Designing an antibody Fv against a cytochrome c biogenesis protein

The surface covered by this antibody spanned helices, strands and loops of a cytochrome c biogenesis protein from Bacillota, with glutamates scattered among exposed hydrophobic side chains. Every structure and binding outcome here was a prediction, with no affinity measurement behind it.

Target sequence: MTIQYLKLEIFIPTTHFRILQKALQSVDAGHIGNYDSCLSYSPVKGTWRPLEGTTPYIGKKNEISEEEEYKVEVTIKKENLEKTMAAVKEIHPYEEPVINIIPLYAAGI

Starting Fv: VH: EVQLVESGGGLVQPGGSLRLSCAASGFTYSKREMNWVRQAPGKGLEWVSWIHDKYNIMYYADSVKGRFTISRDNAKNSLSLQMNSLRDEDTAVYYCARSPNKSPPHVLYVWGQGTTVTVSS VL: DIQMTQSPSSVSASVGDRVTITCRASQGIFRKLAWYQQKPGKAPKFLIYAASNLQSGVPSRFSGSGSGTDFTLTISSLQPEDFATYYCLQYGDVIQTFGGGTKVEIK

The two are predicted to dock like this:
């Protein structure tokens, strides 16, 4: 079996959703048949705890913080993974963004 | 010490142009997204423009779109706002401001002291 | 763009009074709402993020609440240094929007 398509799950603050959408368009992510820019997104709550060595932030070190984010889901061709990851990381506001790469058995069924 | 210092304000006639600058120090400027916010005399705060830290991506308030251009020079740690076709309603104190874009929350956190632009005939 | 409706536009109050300021967003912004205090001739001072979280150094008499579209800033017992203009800011999008402001004046 040969994997041809991947699903990316990209967690991003609401402030950067439009910027992410443009970055994904620039690498033709979400191209399905005669449509491009196809993506889905849902509101989620993200949590984190700033540890020692974190750069200046608002909030309290060593306490769990919570913020609303979007989970963005997009299908890409496997060969486009490297350029898509580069484009997403370039605009992502976090130093350690959460980006899940999920191989798809099939797309467009 | 994070500091933002605006300059370039002054008196200008309607239809004229003016260029504002914001000098940044005490942080890695090339990795920070920057904003302009203005306040007309006796009025509230109005967000004006935003620029990405690296990419050539900018957003503008509808009230200034097409007339104002935000730009940055990362080698000089400076932010600029080119204001063209100025109108009486552009009279304001102009602030540059930074959000903490490498960790949440993404809110306007660091402000300069402002520079005054007066547009009058 | 997301419109922010802030009320009242001004309030006259005495030291010790409880003051309540509201903001309404034209669409849901989760808890992406900040509050600022501004005194004449000064840049705005950041008070509250995520609707209810006080920034370090902000007195506990300040509190915020709300989510979705309706938000409130409360000063539980007004002090002389609290006479200022207060603004909400929505930061749910790259294009951000301030409320119109609320001037808190001595009665």
């Amino acid at each position: 079996m040969t994997i041809q398509y991947l699903k990316l799950e990209i967690f991003i603050p609401t402030t950067h959703f439009r910027i992410l959408q443009k970055a994904l368009q620039s690498v033709d992510a979400g191209h399905i048949g005669n449509y491009d820019s196809c993506l889905s997104y849902s509101p989620v709550k993200g949590t984190w705890r700033p540890l020692e060595g974190t750069t200046p932030y608002i909030g309290k070190k060593n306490e769990i913080s919570e913020e609303e984010e979007y989970k963005v889901e997009v299908t890409i061709k496997k060969e486009n993974l490297e350029k898509t990851m580069a484009a997403v990381k370039e605009i992502h506001p976090y130093e350690e963004p959460v980006i899940n790469i999920i191989p798809l058995y099939a797309a467009g069924i | 010490e994070v500091q933002l210092v605006e300059s370039g304000g002054g008196l200008v006639q309607p239809g004229g142009s003016l260029r504002l600058s914001c000098a940044a120090s005490g942080f890695t400027y090339s990795k920070r997204e920057m904003n302009w916010v203005r306040q007309a005399p006796g009025k509230g705060l109005e967000w004006v423009s935003w620029i990405h830290d690296k990419y050539n991506i900018m957003y503008y308030a509808d009230s200034v779109k097409g007339r104002f251009t935000i730009s940055r020079d990362n080698a000089k740690n400076s932010l600029s706002l080119q204001m063209n076709s100025l109108r009486d309603e552009d009279t304001a104190v102009y602030y540059c401001a930074r959000s903490p874009n490498k960790s949440p929350p993404h809110v306007l956190y660091v402000w300069g002291q402002g520079t005054t632009v007066t547009v009058s005939s | 763009d997301i419109q922010m409706t802030q009320s009242p536009s001004s309030v006259s109050a005495s030291v010790g009074d409880r003051v309540t300021i509201t903001c309404r967003a034209s669409q849901g912004i989760f808890r992406k709402l900040a509050w600022y205090q501004q005194k004449p001739g000064k840049a705005p001072k950041f008070l509250i993020y995520a609707a209810s979280n006080l920034q370090s150094g902000v007195p506990s008499r300040f509190s915020g609440s709300g989510s979705g579209t309706d938000f409130t800033l409360t000063i539980s017992s007004l002090q002389p240094e609290d006479f200022a203009t207060y603004y909400c800011l929505q930061y749910g999008d790259v294009i951000q929007t301030f409320g119109g402001g609320t001037k808190v004046e001595i009665k």

Binder residues carry H: or L: for the heavy or light chain, target residues have no prefix, and numbering is sequential along each chain. Each candidate was built from, and compared with, the best design so far, the incumbent.

1. We began with H:Y59E/H:P100L/L:I95L. H:P100 in CDR-H3 had rested on I58, while H:Y59 grazed R18 and I19, and L:I95 grazed R18. Predicted binding was greatly reduced, and no reliable pose emerged. The proline may have shaped its loop, but its part could not be separated out.

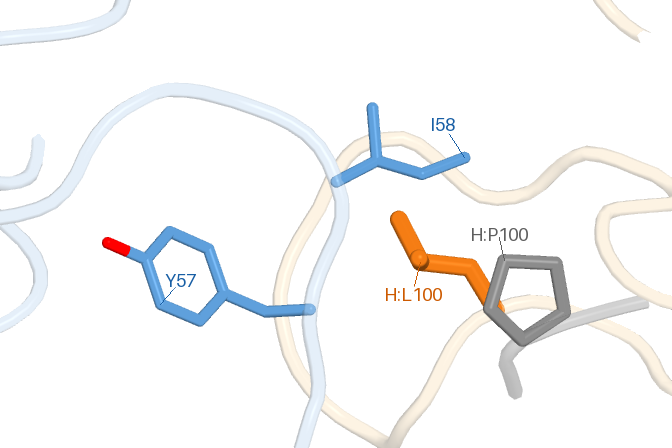
H:P100L beside Y57 and I58, with the old side chain gray, the new one orange and target residues blue. Here and below, any dashes link polar atoms that lie close in one sampled model; the text goes by what most predictions agree on, which may be fewer bonds.

2. H:E33R/H:Y55L/L:D93N/L:V94M altered, respectively, a hydrogen-bond partner of H16, a ring against E90 and I91, a salt-bridge partner of R18 and a backbone partner of T15. This candidate scored far below the incumbent. Its placement was uncertain, though removing two acids from beside histidine and arginine plausibly hurt.

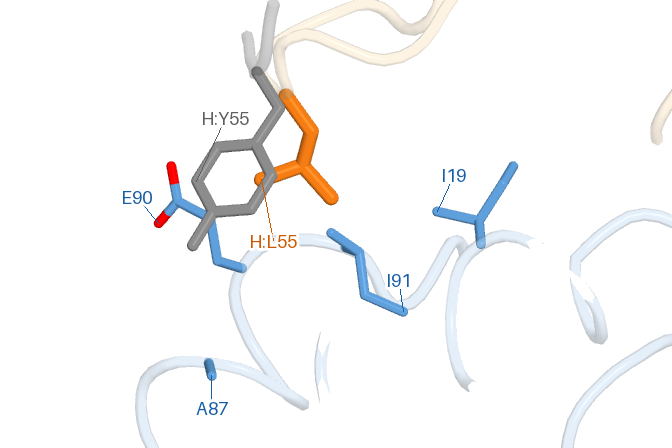
H:Y55L, overlaid on the earlier pose, near I19, A87, E90 and I91.

3. Next came H:E33N/H:S103L/H:P104M/L:V94M. Besides revisiting the partners of H16 and T15, it replaced a serine skimming Y57 and Y94 and a proline lying against W48 and Y94. The predicted effect was strongly negative. No trustworthy pose remained, perhaps partly because proline both stiffens a loop and sits well against aromatic rings.

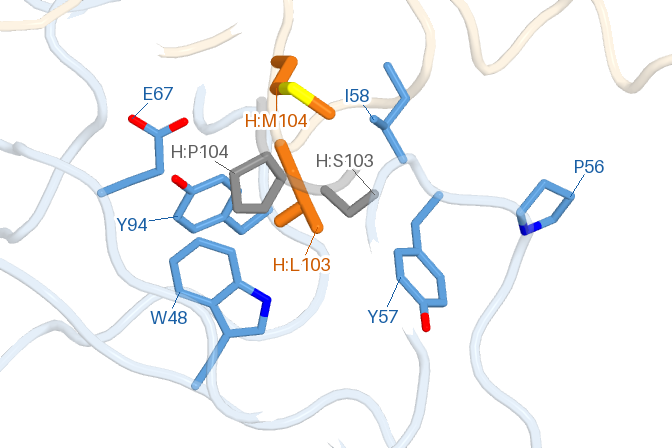
H:S103L/H:P104M, overlaid on the earlier pose, near W48, Y57, I58 and Y94.

4. H:Y59E/L:D93E changed the tyrosine near R18 and I19 and lengthened the acid paired with R18. Predicted binding was weaker. The new contacts could not be established, but extra negative charge near that arginine apparently did not suffice.

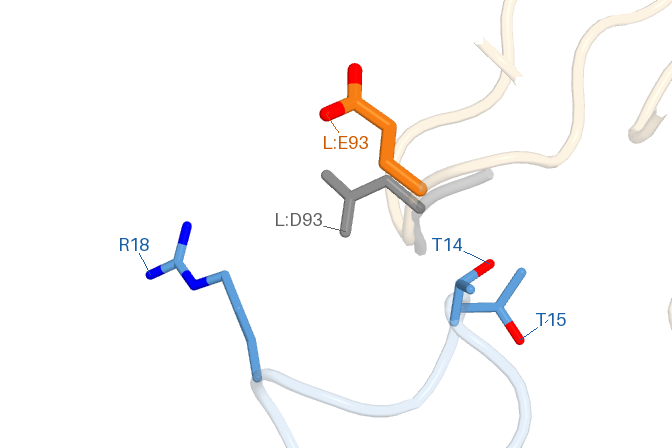
L:D93E with T14, T15 and R18.

5. L:K32H replaced a CDR-L1 lysine that touched T14 and E68, formed a salt bridge with E67 and hydrogen-bonded to the E68 backbone. Predicted binding was essentially unchanged, so the lysine stayed. Histidine kept the backbone bond and hydrogen-bonded to T14 and E67, which probably offset the lost salt bridge.

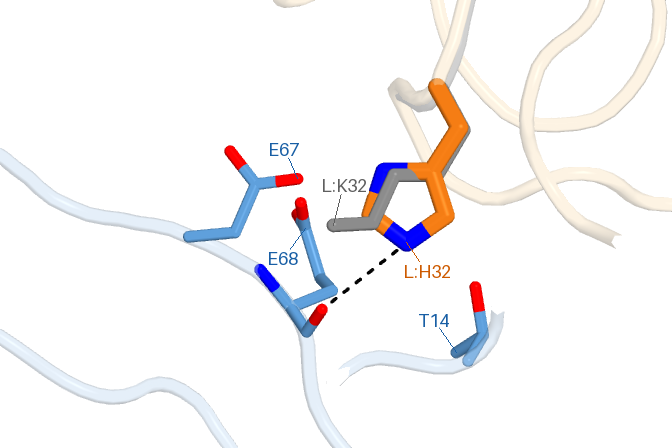
L:K32H with T14, E67 and E68.

6. In CDR-H2, H:H52A/H:Y55F changed two neighbours of E90 and I91, the histidine only loosely engaged and the tyrosine in close contact. The candidate was expected to be a much weaker binder and could not be placed reliably. Losing the imidazole, the hydroxyl or both may have been responsible.

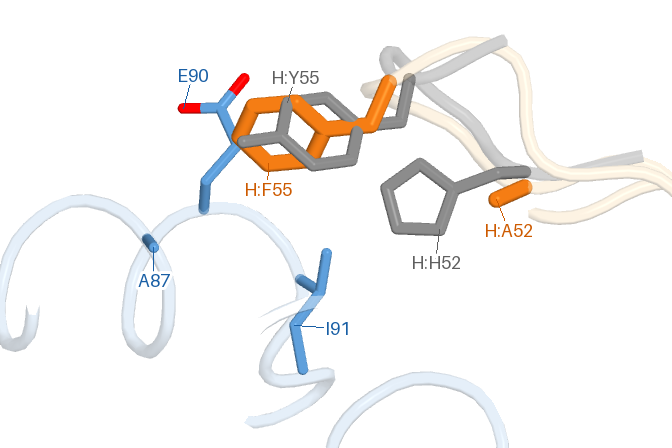
H:H52A/H:Y55F, overlaid on the earlier pose, near A87, E90 and I91.

7. H:I57F/L:D93Q enlarged a residue brushing I19 and I91 and neutralized the partner of R18. Predicted binding was far weaker. Without a dependable pose, crowding against the helices and loss of the charge pair remained only possible explanations.

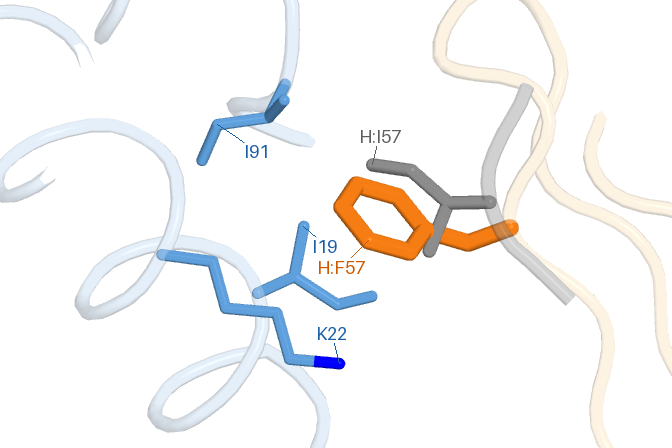
H:I57F with I19, K22 and I91.

8. H:Y55V/H:H106G/L:F30L/L:Y91R replaced four rings. H:Y55 had met E90 and I91; H:H106 lay against P13, P93 and Y94; L:F30 covered T14, P43, E68 and Y70; and L:Y91 grazed T14, T15 and E67. The candidate scored far below the incumbent, with no settled pose. Stripping H:106 of its side chain may have left a gap, although no substitution was isolated.

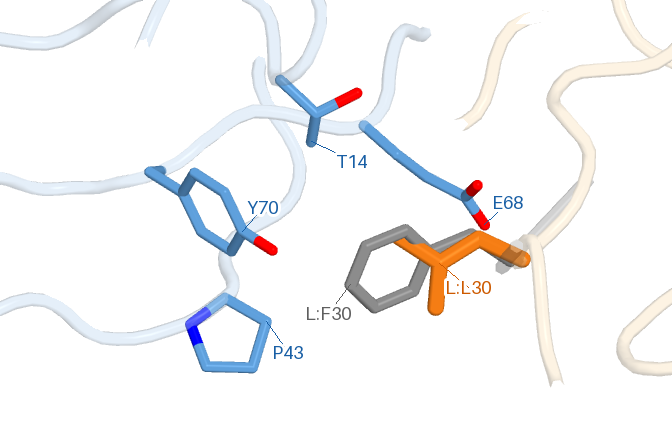
L:F30L with T14, P43, E68 and Y70.

9. H:Y55F/H:V107L/L:F30G/L:R31Y revisited two of those rings, along with a valine at the edge of I58 and an arginine against E68. Predicted binding was sharply reduced. The contacts were unresolved, but glycine would have offered little to cover the patch around P43.

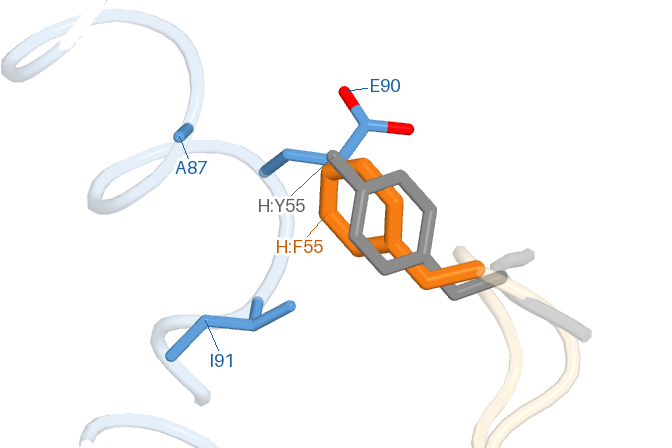
H:Y55F, overlaid on the earlier pose, near A87, E90 and I91.

10. H:K102R exchanged a CDR-H3 lysine that leaned on E95 for another basic residue. Predicted binding was improved, and this became the incumbent. Arginine hydrogen-bonded to the backbone of H92 and P93, lay along P93, Y94 and E95, and made a backbone-to-backbone bond with E95. With charge unchanged, the gain probably came from the broad guanidinium group and its several donors. Elsewhere, H:H106 traded contact with Y94 for H16.

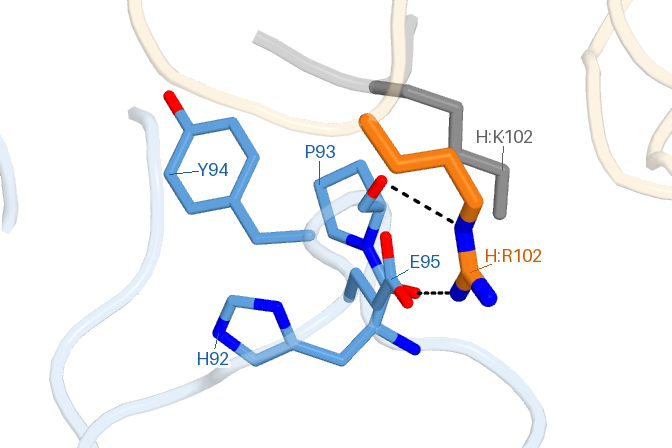
H:K102R with H92, P93, Y94 and E95.

11. H:W50N/H:P104Y/H:V110M/L:D93E changed the tryptophan on I19, the proline on W48 and Y94, a valine without steady target contact, and the partner of R18. The predicted effect was large and negative. No pose was convincing; lost hydrophobic cover on I19 or a distorted CDR-H3 could have contributed.

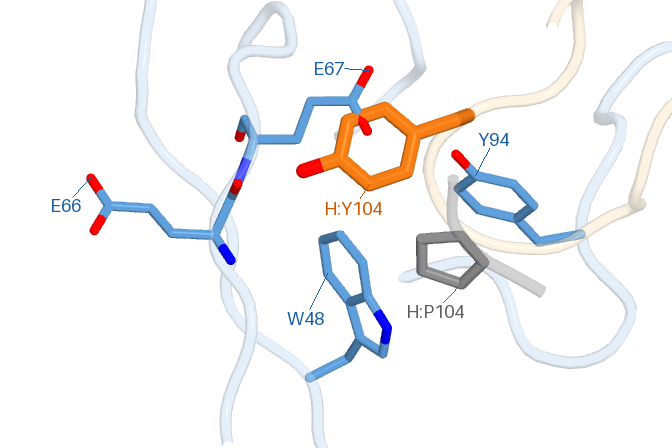
H:P104Y, overlaid on the earlier pose, near W48, E66, E67 and Y94.

12. H:R102F/L:F30H/L:R31K replaced the new arginine along H92 to E95, the phenylalanine over P43, and an arginine then salt-bridged to E68. This candidate scored below the incumbent. H:F102 retained only contact with E95, L:H30 scarcely reached E68, and L:K31 had no steady partner. The R18 salt bridge also disappeared. New heavy-chain contacts with E95 and W48 apparently could not repay those losses.

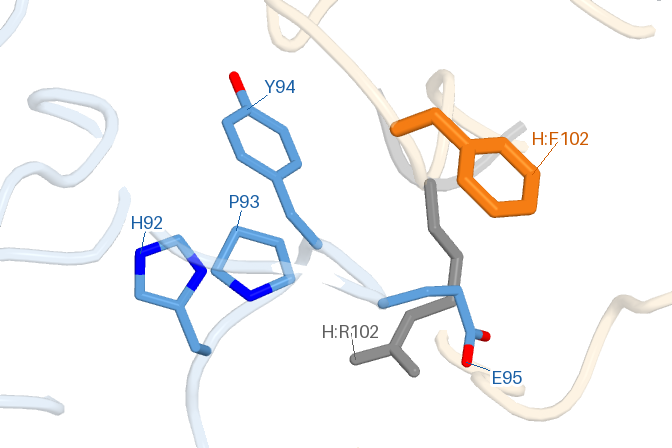
H:R102F with H92, P93, Y94 and E95.

13. In H:K54R/H:P105T/L:F30L, the lysine had touched E90, the proline W48 and I58, and the phenylalanine T14, P43, E68 and Y70. Predicted binding was stronger, and all three substitutions were carried forward. H:T105 kept I58 and hydrogen-bonded to E67, while H:H52 gained a bond to the I91 backbone. These polar gains may have outweighed the losses: H:R54 only grazed E90, L:L30 kept just P43 and E68, and H:R102 lost its Y94 contact and E95 backbone bond.

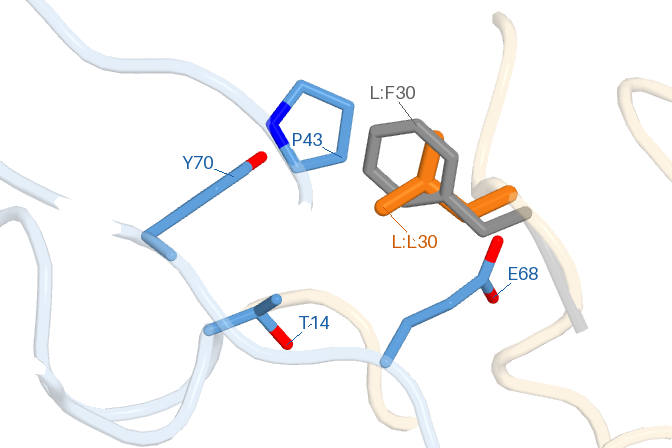
L:F30L beside T14, P43, E68 and Y70.

14. H:Y109V/L:R31K changed a tyrosine lying on P56 and I58 and the arginine against E68. The candidate was expected to be a weaker binder. Valine hardly reached either partner, and lysine kept only the bond from its backbone to E68. Lost cover over P56 and I58 seemed the likely cost, though it was not tested alone.

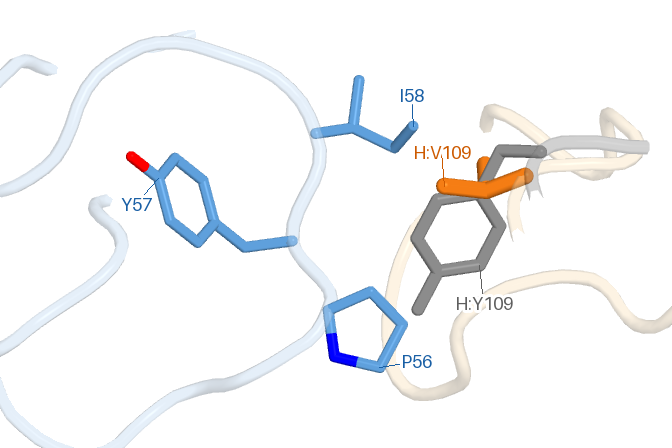
H:Y109V with P56, Y57 and I58.

15. Then came H:E33D/H:S103G/L:N53K/L:G92H. The glutamate had hydrogen-bonded to H16, the serine skimmed P13, W48 and Y94, the asparagine grazed E66, and the glycine backbone bonded to T14. The predicted effect was positive, and all four were kept. L:H92 preserved that bond, pressed against T14, and bonded to Y70 and the T15 backbone. L:K53 reached the E66 backbone, and H:R54 that of H92. Together these bonds may have compensated for a looser H16 contact and loss of the R18 salt bridge.

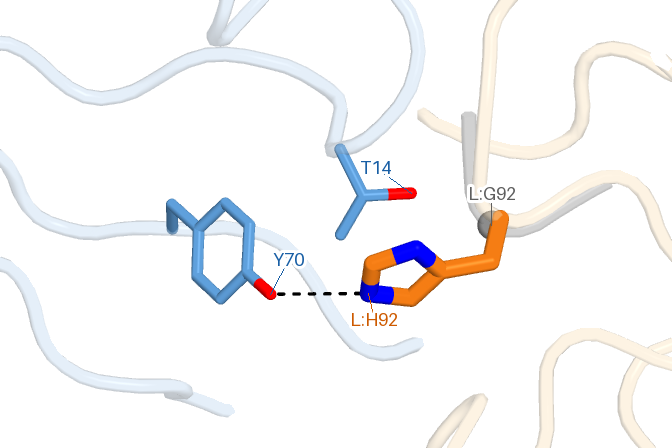
L:G92H with T14 and Y70.

16. H:Y55V/L:R31S shrank the tyrosine on E90 and an arginine that paired with E68 but sat near the like-charged K45. This candidate scored above the incumbent and replaced it. Valine still met E90, and serine kept its backbone bond to E68. Meanwhile H:R54 bonded to the K89 backbone and H:I57 settled on I19. Relief of repulsion from K45, or more room for CDR-H2, could have explained the gain.

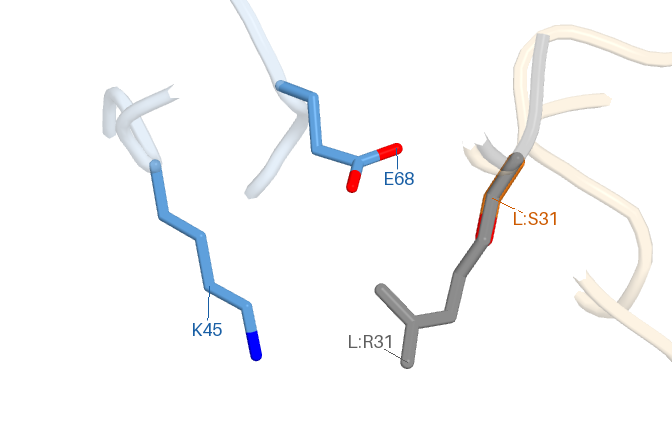
L:R31S with K45 and E68.

The best design overall combined H:E33D/H:K54R/H:Y55V/H:K102R/H:S103G/H:P105T with L:F30L/L:R31S/L:N53K/L:G92H, and its predicted binding was far stronger than that of the start.

Final Fv: VH: EVQLVESGGGLVQPGGSLRLSCAASGFTYSKRDMNWVRQAPGKGLEWVSWIHDRVNIMYYADSVKGRFTISRDNAKNSLSLQMNSLRDEDTAVYYCARSPNRGPTHVLYVWGQGTTVTVSS VL: DIQMTQSPSSVSASVGDRVTITCRASQGILSKLAWYQQKPGKAPKFLIYAASKLQSGVPSRFSGSGSGTDFTLTISSLQPEDFATYYCLQYHDVIQTFGGGTKVEIK

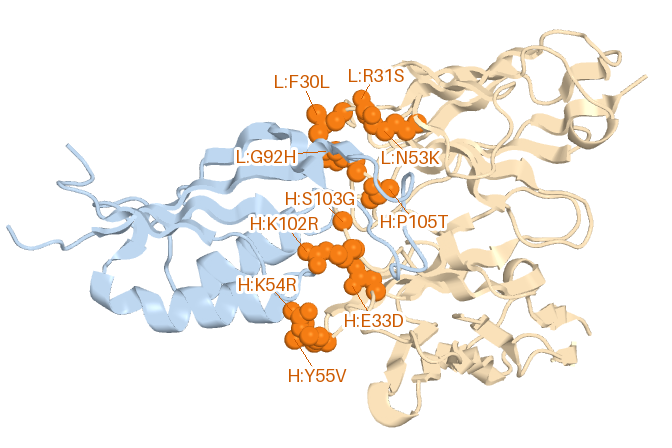
The whole final complex, with the target pale blue, the binder pale orange and side chains that differ from the start as orange spheres.

So what did this target want? The predictions favored hydrophobic cover surrounded by hydrogen bonds, many of them to the target's backbone. In the confidently modelled final complex, H:W50, H:I57 and H:Y59 covered I19, while H:P100, H:T105, L:F46 and L:Y49 surrounded I58. H:P104 lay on W48, H:H106 on P13 and P93, and L:L30 on P43.

Among polar positions, they favored arginine at H:54 facing the backbone of K89, E90 and H92, donors at H:105 and L:32 for E67, histidine at L:92 for T14 and Y70, and acids at H:33 and L:93 for H16 and R18, both contacts being present again at the end. Smaller side chains sufficed at H:55 and L:31. Arginine at H:102 was the only improvement isolated, although its contacts did not persist in the final model.

The predictions argued against removing those two acids, replacing the prolines at H:100 and H:104, or cutting back the rings at H:50, H:52, H:106 and H:109. Each of those warnings came from combined substitutions, so the blame on any one position remained an inference.